A glutamate in a loop of the target, a bacterial CHC2-type zinc finger domain-containing protein, lay among three basic side chains of the starting antibody Fv. All structures and binding outcomes described here were predicted computationally rather than measured.

Target sequence: MSGTLSKQHLRELRNRIEIIPLIADVLEIITKTHDGRFRFMCPQCHDFDTAVNTDTNLARCFRCERNFNPIDMVMTVKRYSFMQAVRFLEPVLHRVVAHTENKDRIHSENHRTYA

Starting Fv: VH: QVQLVQSGAEVKKPGASVKLSCKASGYTFIRYAINWVRQAPGQGLEWIGRISLRVMVASYAQKFQGRATLTADESTSTAYMELSSLRSEDTAVYFCARPLGHSSPRALGYWGQGTLVTVSS VL: DIQMTQSPSSLSASVGDRVTITCRASQSVINILNWYQQKPGKAPKLLIYAASSLQSGVPSRFSGSGSGTDFTLTISSLQPEDFATYYCQQAFVSPKTFGQGTKVEIK

This is the structural model for those sequences.
Amino acid sequence: MSGTLSKQHLRELRNRIEIIPLIADVLEIITKTHDGRFRFMCPQCHDFDTAVNTDTNLARCFRCERNFNPIDMVMTVKRYSFMQAVRFLEPVLHRVVAHTENKDRIHSENHRTYA
Amino acid sequence: QVQLVQSGAEVKKPGASVKLSCKASGYTFIRYAINWVRQAPGQGLEWIGRISLRVMVASYAQKFQGRATLTADESTSTAYMELSSLRSEDTAVYFCARPLGHSSPRALGYWGQGTLVTVSS
Amino acid sequence: DIQMTQSPSSLSASVGDRVTITCRASQSVINILNWYQQKPGKAPKLLIYAASSLQSGVPSRFSGSGSGTDFTLTISSLQPEDFATYYCQQAFVSPKTFGQGTKVEIK
């Protein structure tokens, strides 16, 4: 059944779609750099008191006291349900996976994975 | 210097399709979305949609959903817009445009010269 | 969709005049409001973004103000090269709608 989501698939959506390019390039969220720190306009409260942690792939708004993974970002920005956000991100994940596989196939040495 | 150069004018009959091109230079092509805006003769500006080139995902104004298709070719730094089932009210100048930058991603700072599409019976 | 209504639709003015164009949104767009200038046969040119931020290379006689639903473009001393059509655009939500335009003509 296409409506059943594995925990592994949801983990891939949350972790393999880099939050910074999602914010800046895909969702058109307004961003700033302040003292070398990436800031974004919170999609909920529109404040810039925000940060990203690339190790956890989470964005945070300190005013809202809320963390956003990629699914949360899409839900909030687009006003999508959870399943609508998953469907929005499926082609994005597929493109990330295909791009990684092409790079691995081309390189004979020093293979790298994208974080 | 950022440049967007568009394909030449097109004349089409109703029911046909048109595919317009927008060749980008002077910047890293995939870092910025390409937006498409049209202007019918004597009329104002109308936003059609945009394509995020990093992930090749497009979004459209509802009016164009199902008729417009935005694509791009990284190897030639060229964005495309295809509009199907043309009608006379699709007669317009079609512009491609790129955001000013990531601190102003919704302000269209760079524009192509426009392509006139004429749809006549 | 957010409707953008410009006033006036056209105006006639003399060189040196102060010109004010207004733009009203049907719901709040915060400050995510752009102004463009367009001359016949040319692509639009970005003047102002984020309601009040002046684009590089745009003369300082242009200014923008407002937030929420009501926005203003001001030309403090109109010059011959400023005769054009001006558009506001909200870019807060899709579709990114434009106002109908304001044509500024020489008197």

Residues are numbered sequentially along each chain, not by an antibody convention. The glutamate, E28, met heavy-chain R50 and R106 and light-chain K96, while nearby target D25 engaged heavy-chain CDR-H2 and CDR-H3. This Fv was the first running best.

## Heavy-chain R31→S/V57→A

R31 had grazed target D25, and V57 had packed against target F88. The mutant scored below the running best. Neither new residue held a steady contact, and the pose shifted. Shortening both side chains may have removed support, but their effects could not be separated.

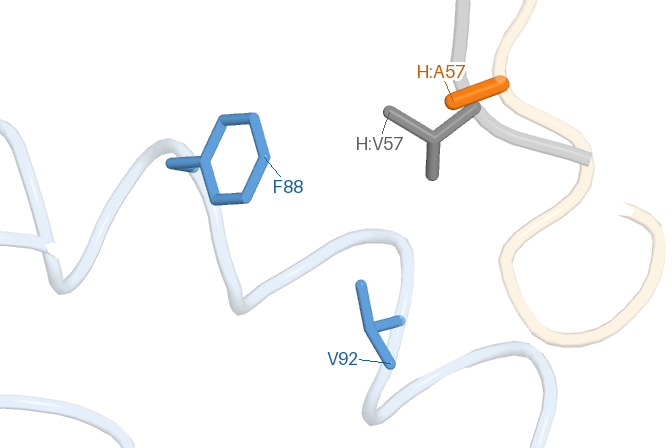
Heavy-chain V57→A near target F88 and V92, with the old side chain gray, the new one orange and target residues blue. Dashes in these pictures mark polar contacts in a single prediction; the discussion ignores those that don't recur across predictions.

## Heavy-chain S103→T/light-chain K96→D

S103 had brushed target I30 and T31, and K96 had formed a salt bridge with target E28. Predicted affinity was lower. T103 remained marginal, while D96 had no steady contact. Reversing a charge beside the glutamate was the likelier cause.

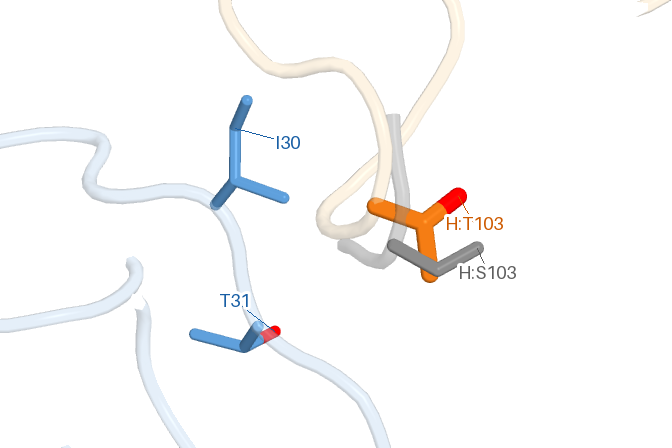
Heavy-chain S103→T beside target I30 and T31.

## Heavy-chain V55→N/V57→E

V55 had packed on target V26 and V92, its backbone hydrogen-bonding to R95, and V57 had rested on target F88. The mutant ranked higher and became the running best. Both new residues made only glancing contact. However, the pose shifted, bringing heavy-chain T28 and I30 onto target H99 and pairing heavy-chain R31 with target E18. The gain may have come from this repositioning.

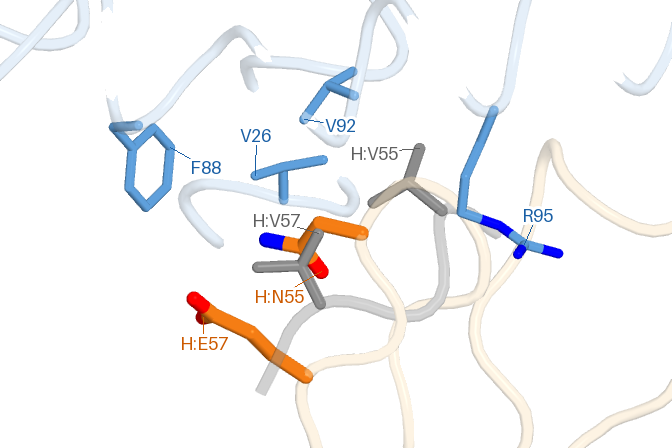
Heavy-chain V55→N/V57→E with target V26, F88, V92 and R95.

## Heavy-chain R50→A

R50 had formed salt bridges with target D25 and E28 and a hydrogen bond to the D25 backbone. The modelled interaction got much weaker, and no reliable pose emerged. Alanine could supply neither the charge nor the reach, suggesting that this arginine anchored the acidic pair.

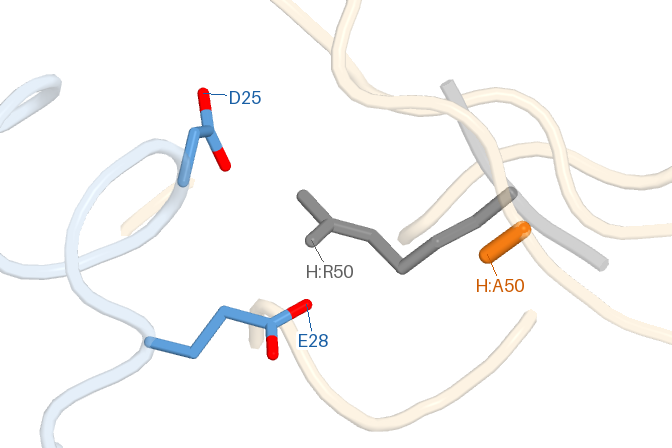
Heavy-chain R50→A near target D25 and E28.

## Heavy-chain R31→D

R31 had been salt-bridged to target E18. The mutant ranked about level with the running best and was not retained. D31 placed a like charge near E18 without evident penalty, so the bridge probably contributed little.

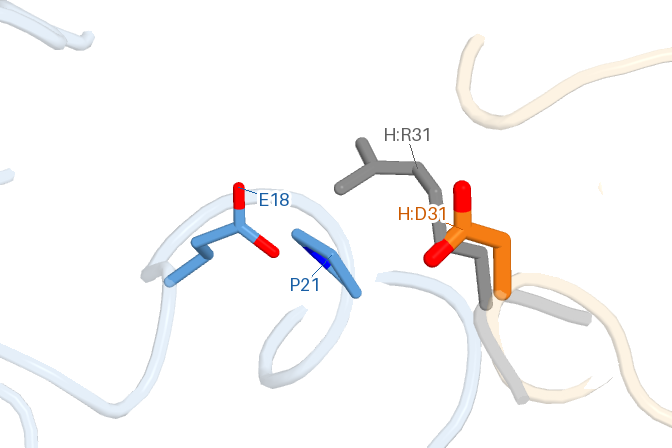
Heavy-chain R31→D near target E18 and P21.

## Heavy-chain P105→N

P105, in CDR-H3, had packed against target A24. The mutant was predicted to bind far more tightly and became the running best. N105 hydrogen-bonded to the backbone of target A24, I29 and T31, and heavy-chain R106 gained a salt bridge with target E28. Unlike proline, asparagine offers both a side-chain amide and a backbone NH, which probably let it satisfy exposed polar groups along the target's loop and strand.

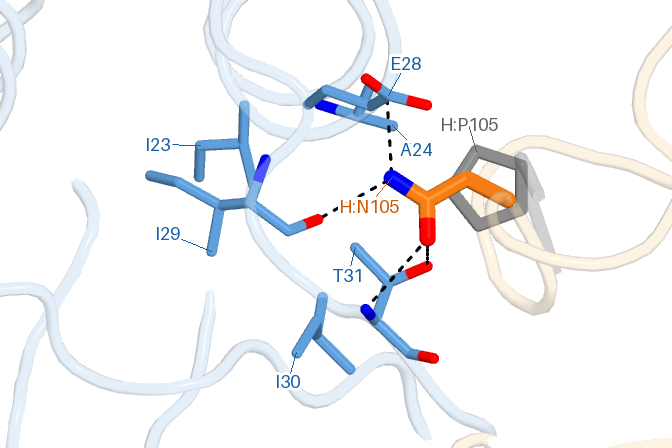
Heavy-chain P105→N among target A24, E28, I29, I30 and T31.

## Heavy-chain T28→E/A33→Y

In CDR-H1, T28 had only skimmed target H99, while the A33 backbone had hydrogen-bonded to target D25. The mutant scored far below the running best and could not be placed with confidence. A bulky tyrosine may have crowded the acidic pair, although neither mutation was tested alone.

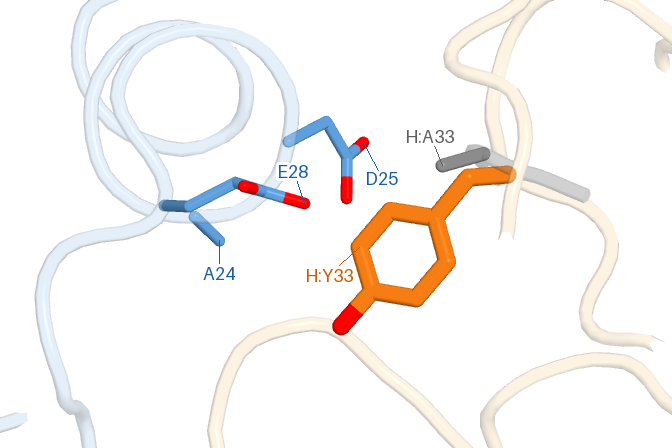
Heavy-chain A33→Y near target A24, D25 and E28.

## Heavy-chain Y32→G/S104→W

Y32 had made slight contact with target D25, and the S104 backbone had hydrogen-bonded to target T31. Predicted affinity was much lower. W104 packed on target K32 and T33, but heavy-chain A33 lost its hydrogen bond to D25 and heavy-chain R50 its salt bridge there. Glycine may have loosened CDR-H1, or tryptophan may have been too large.

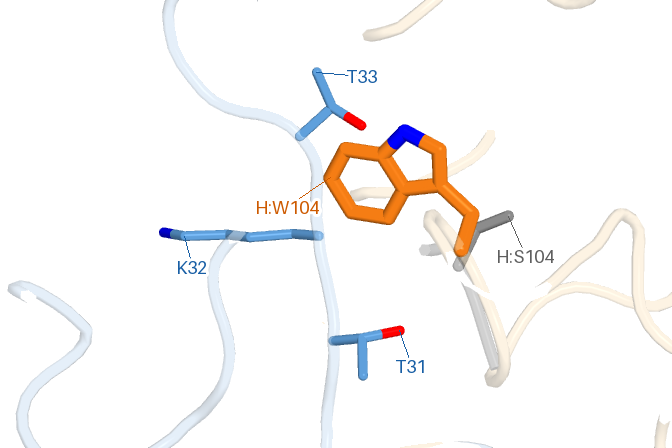
Heavy-chain S104→W against target T31, K32 and T33.

## Heavy-chain R31→H

R31 still paired with target E18 in the running best. Replacing it left predicted affinity essentially unchanged, and the mutation was not kept. H31 only grazed target D25, while heavy-chain R54 gained a salt bridge there. The E18 pairing again appeared dispensable.

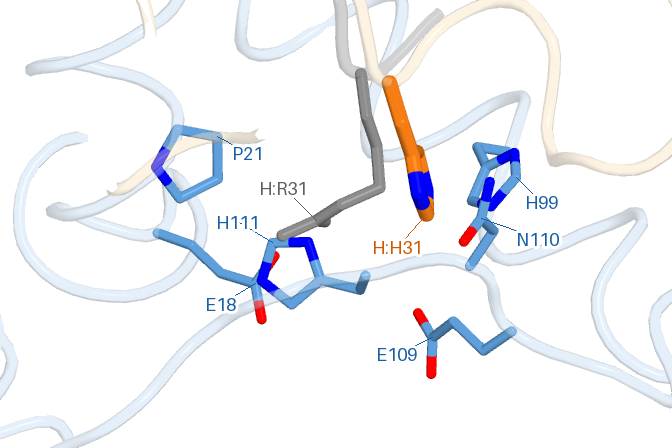
Heavy-chain R31→H with target E18, P21 and H99.

## Heavy-chain H102→P/light-chain I32→V

H102 had packed on target I20, P21 and A24, with a backbone hydrogen bond to T31, and light-chain I32 had lain against target I30. The mutant ranked lower. V32 kept its contact and P102 kept the hydrogen bond, but the proline packed only on I20. Heavy-chain S103 and S104 also lost backbone bonds to the target strand, suggesting that proline had reshaped CDR-H3.

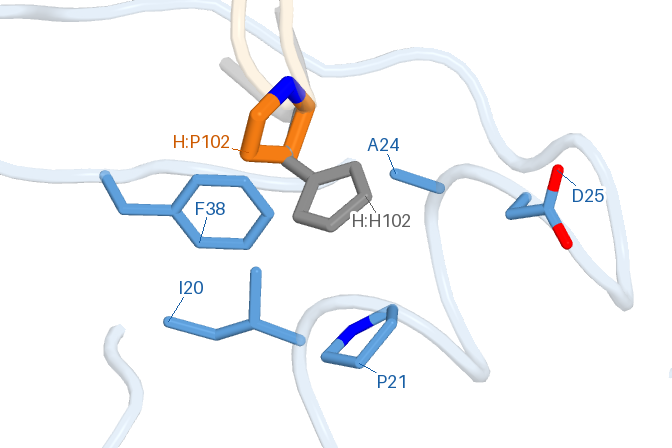
Heavy-chain H102→P near target I20, P21, A24, D25 and F38.

## Heavy-chain N55→Q

N55, in CDR-H2, had packed against target V92. The mutant was predicted to bind much more weakly. Q55 lay against target F88 instead. The extra methylene may have fitted poorly beside this helix, but the contacts did not explain so large a drop.

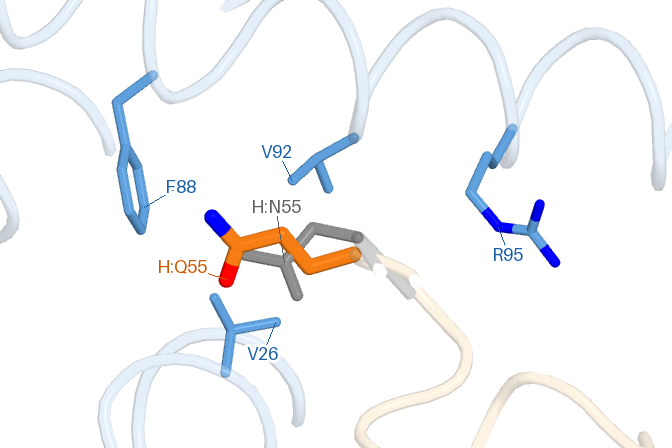
Heavy-chain N55→Q among target V26, F88, V92 and R95.

## Heavy-chain T28→L/S52→V

T28 had lightly touched target H99, and S52 had hydrogen-bonded to target D25. The mutant ranked far lower. L28 packed on H99 and V52 on target V26, while heavy-chain S103 and S104 lost backbone bonds to the strand. The added packing plausibly failed to compensate for depriving D25 of a hydroxyl partner.

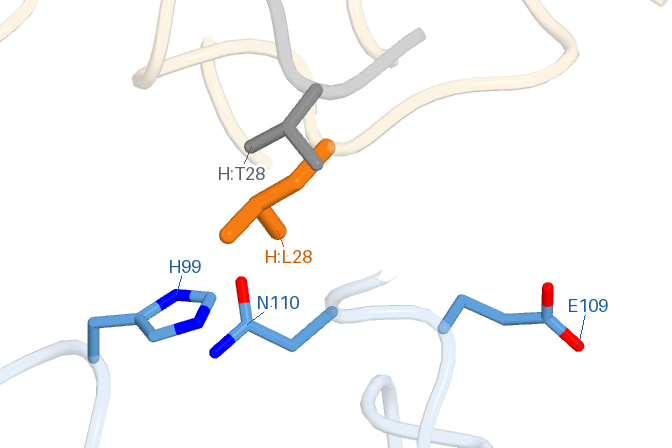
Heavy-chain T28→L with target H99, E109 and N110.

## Heavy-chain S52→N/R54→Y

S52 had bonded to target D25, and R54 had packed on target P21 and V26. The modelled interaction got weaker. N52 bonded to the D25 backbone instead. Y54 extended the packing to target V92 and V96 and hydrogen-bonded to the E18 backbone. As with valine, losing the serine's bond to D25 may have outweighed the new contacts.

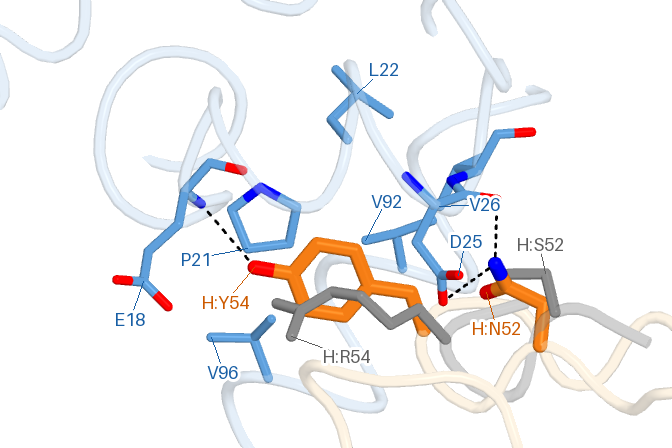
Heavy-chain S52→N/R54→Y with target E18, P21, D25, V26, V92 and V96.

## Heavy-chain R106→P/light-chain I32→F

R106 had held target E28 through a salt bridge and a bond to its backbone. Both R106 and light-chain I32 had packed on target I30. Predicted affinity was far lower, with no dependable pose. Proline removed a charge and constrained CDR-H3, while phenylalanine added bulk, and either could have disrupted recognition of the target loop.

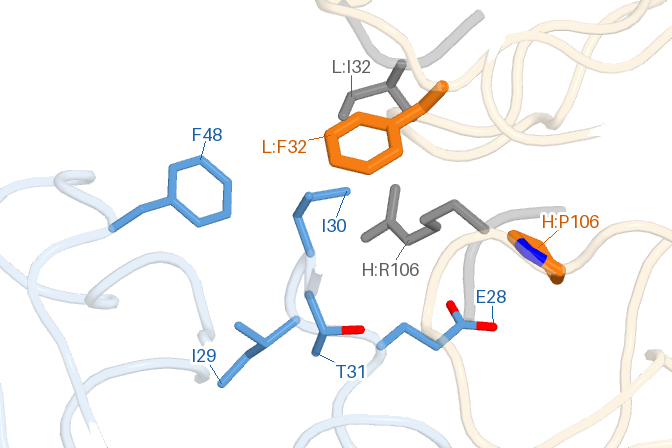
Heavy-chain R106→P/light-chain I32→F near target E28, I29, I30, T31 and F48.

## Heavy-chain R50→K/S103→E

R50 had bridged target D25 and E28. S103 had hydrogen-bonded to target T33 and the K32 backbone and packed on F38. The mutant scored well below the running best. K50 retained E28 but lost D25, and E103 made only fleeting contacts. Lysine apparently could not span both acids as arginine's broad guanidinium did, though the lost strand contacts may also have mattered.

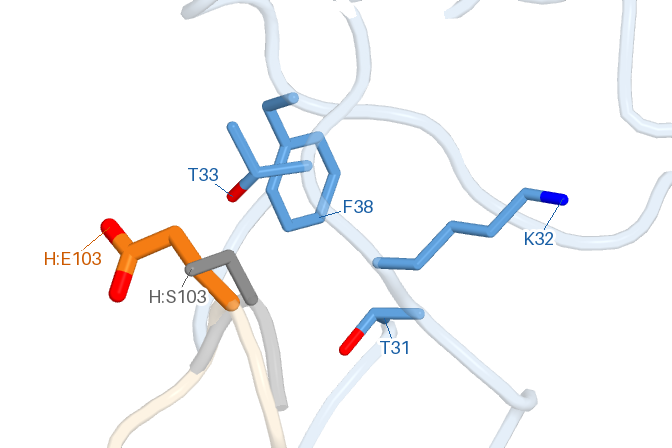
Heavy-chain S103→E beside target T31, K32, T33 and F38.

## Heavy-chain R54→Y/light-chain V93→T

R54 had rested on target P21 and V26, whereas V93 had made no steady contact. The mutant scored about the same, and the running best stood. T93 also lacked steady contacts. Y54 packed broadly on target I17, P21, L22, V26, V92 and V96, but CDR-H3 lost several hydrogen bonds, possibly cancelling the benefit. This tolerance of tyrosine pointed to S52→N as the liability in the earlier pair.

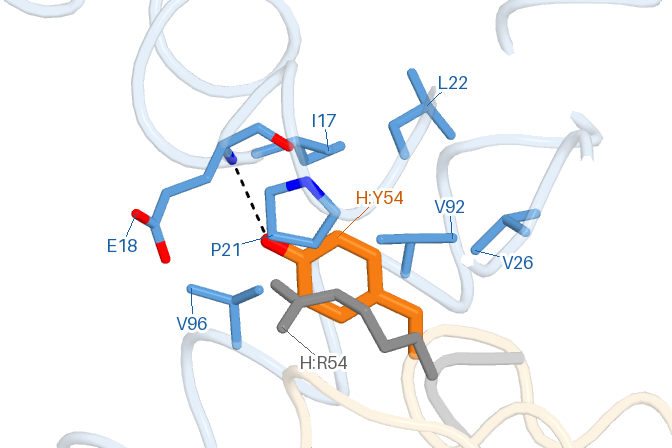
Heavy-chain R54→Y among target I17, E18, P21, L22, V26, V92 and V96.

## Heavy-chain R31→G/S104→Y

R31 had paired with target E18, and S104 had bonded to target T31 through its backbone. The mutant scored above the running best and replaced it. G31 only brushed target D25. Y104 made backbone bonds with T31, packed on target K32 and T33, and hydrogen-bonded to the T33 backbone. Since two single mutations at heavy-chain position 31 had been neutral, tyrosine was the likelier contributor, although it was not isolated. Tryptophan had packed similarly without these bonds.

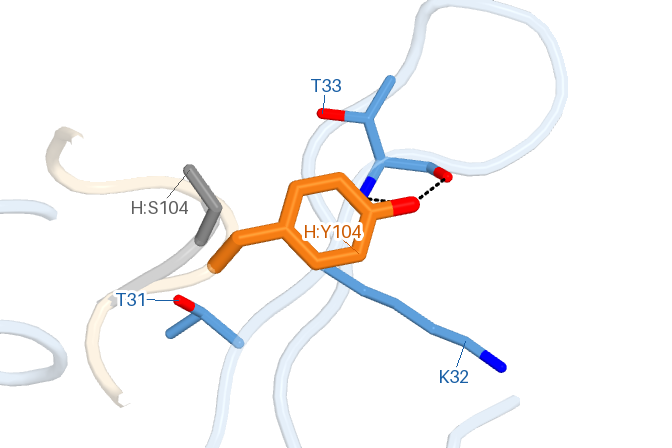
Heavy-chain S104→Y against target T31, K32 and T33.

## The resulting design and the target's preferences

The best design overall carried heavy-chain R31→G/V55→N/V57→E/S104→Y/P105→N and an unchanged light chain. It ranked far higher than the starting Fv, with a confidently predicted interface.

Final Fv: VH: QVQLVQSGAEVKKPGASVKLSCKASGYTFIGYAINWVRQAPGQGLEWIGRISLRNMEASYAQKFQGRATLTADESTSTAYMELSSLRSEDTAVYFCARPLGHSYNRALGYWGQGTLVTVSS VL: DIQMTQSPSSLSASVGDRVTITCRASQSVINILNWYQQKPGKAPKLLIYAASSLQSGVPSRFSGSGSGTDFTLTISSLQPEDFATYYCQQAFVSPKTFGQGTKVEIK

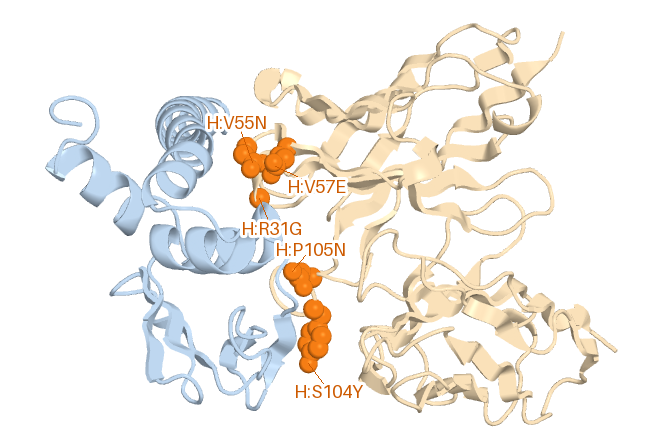
The final complex, with the target pale blue, the binder pale orange and side chains that differ from the start shown as orange spheres.

The predictions favored surrounding target D25 and E28 with positive charges and hydrogen-bond donors. Heavy-chain R50 spanned both acids, heavy-chain S52 supplied a hydroxyl to D25, and heavy-chain R106 and light-chain K96 paired with E28. Along target A24 to T33, they favored CDR-H3 residues able to bond to the backbone, most clearly N105 and probably Y104, with H102 covering the adjoining helix. Light-chain I32 and F92 provided nonpolar cover for target I30.

The predictions disfavored removing basic residues around the acidic pair, replacing heavy-chain S52, or lengthening heavy-chain N55 to glutamine. Proline in CDR-H3 and bulk at heavy-chain position 33 also appeared unfavorable, although much of this evidence came from paired mutations. Heavy-chain position 31 was permissive, and extra hydrophobic packing brought no predicted gain where it came with the loss of hydrogen bonds at the centre of the site.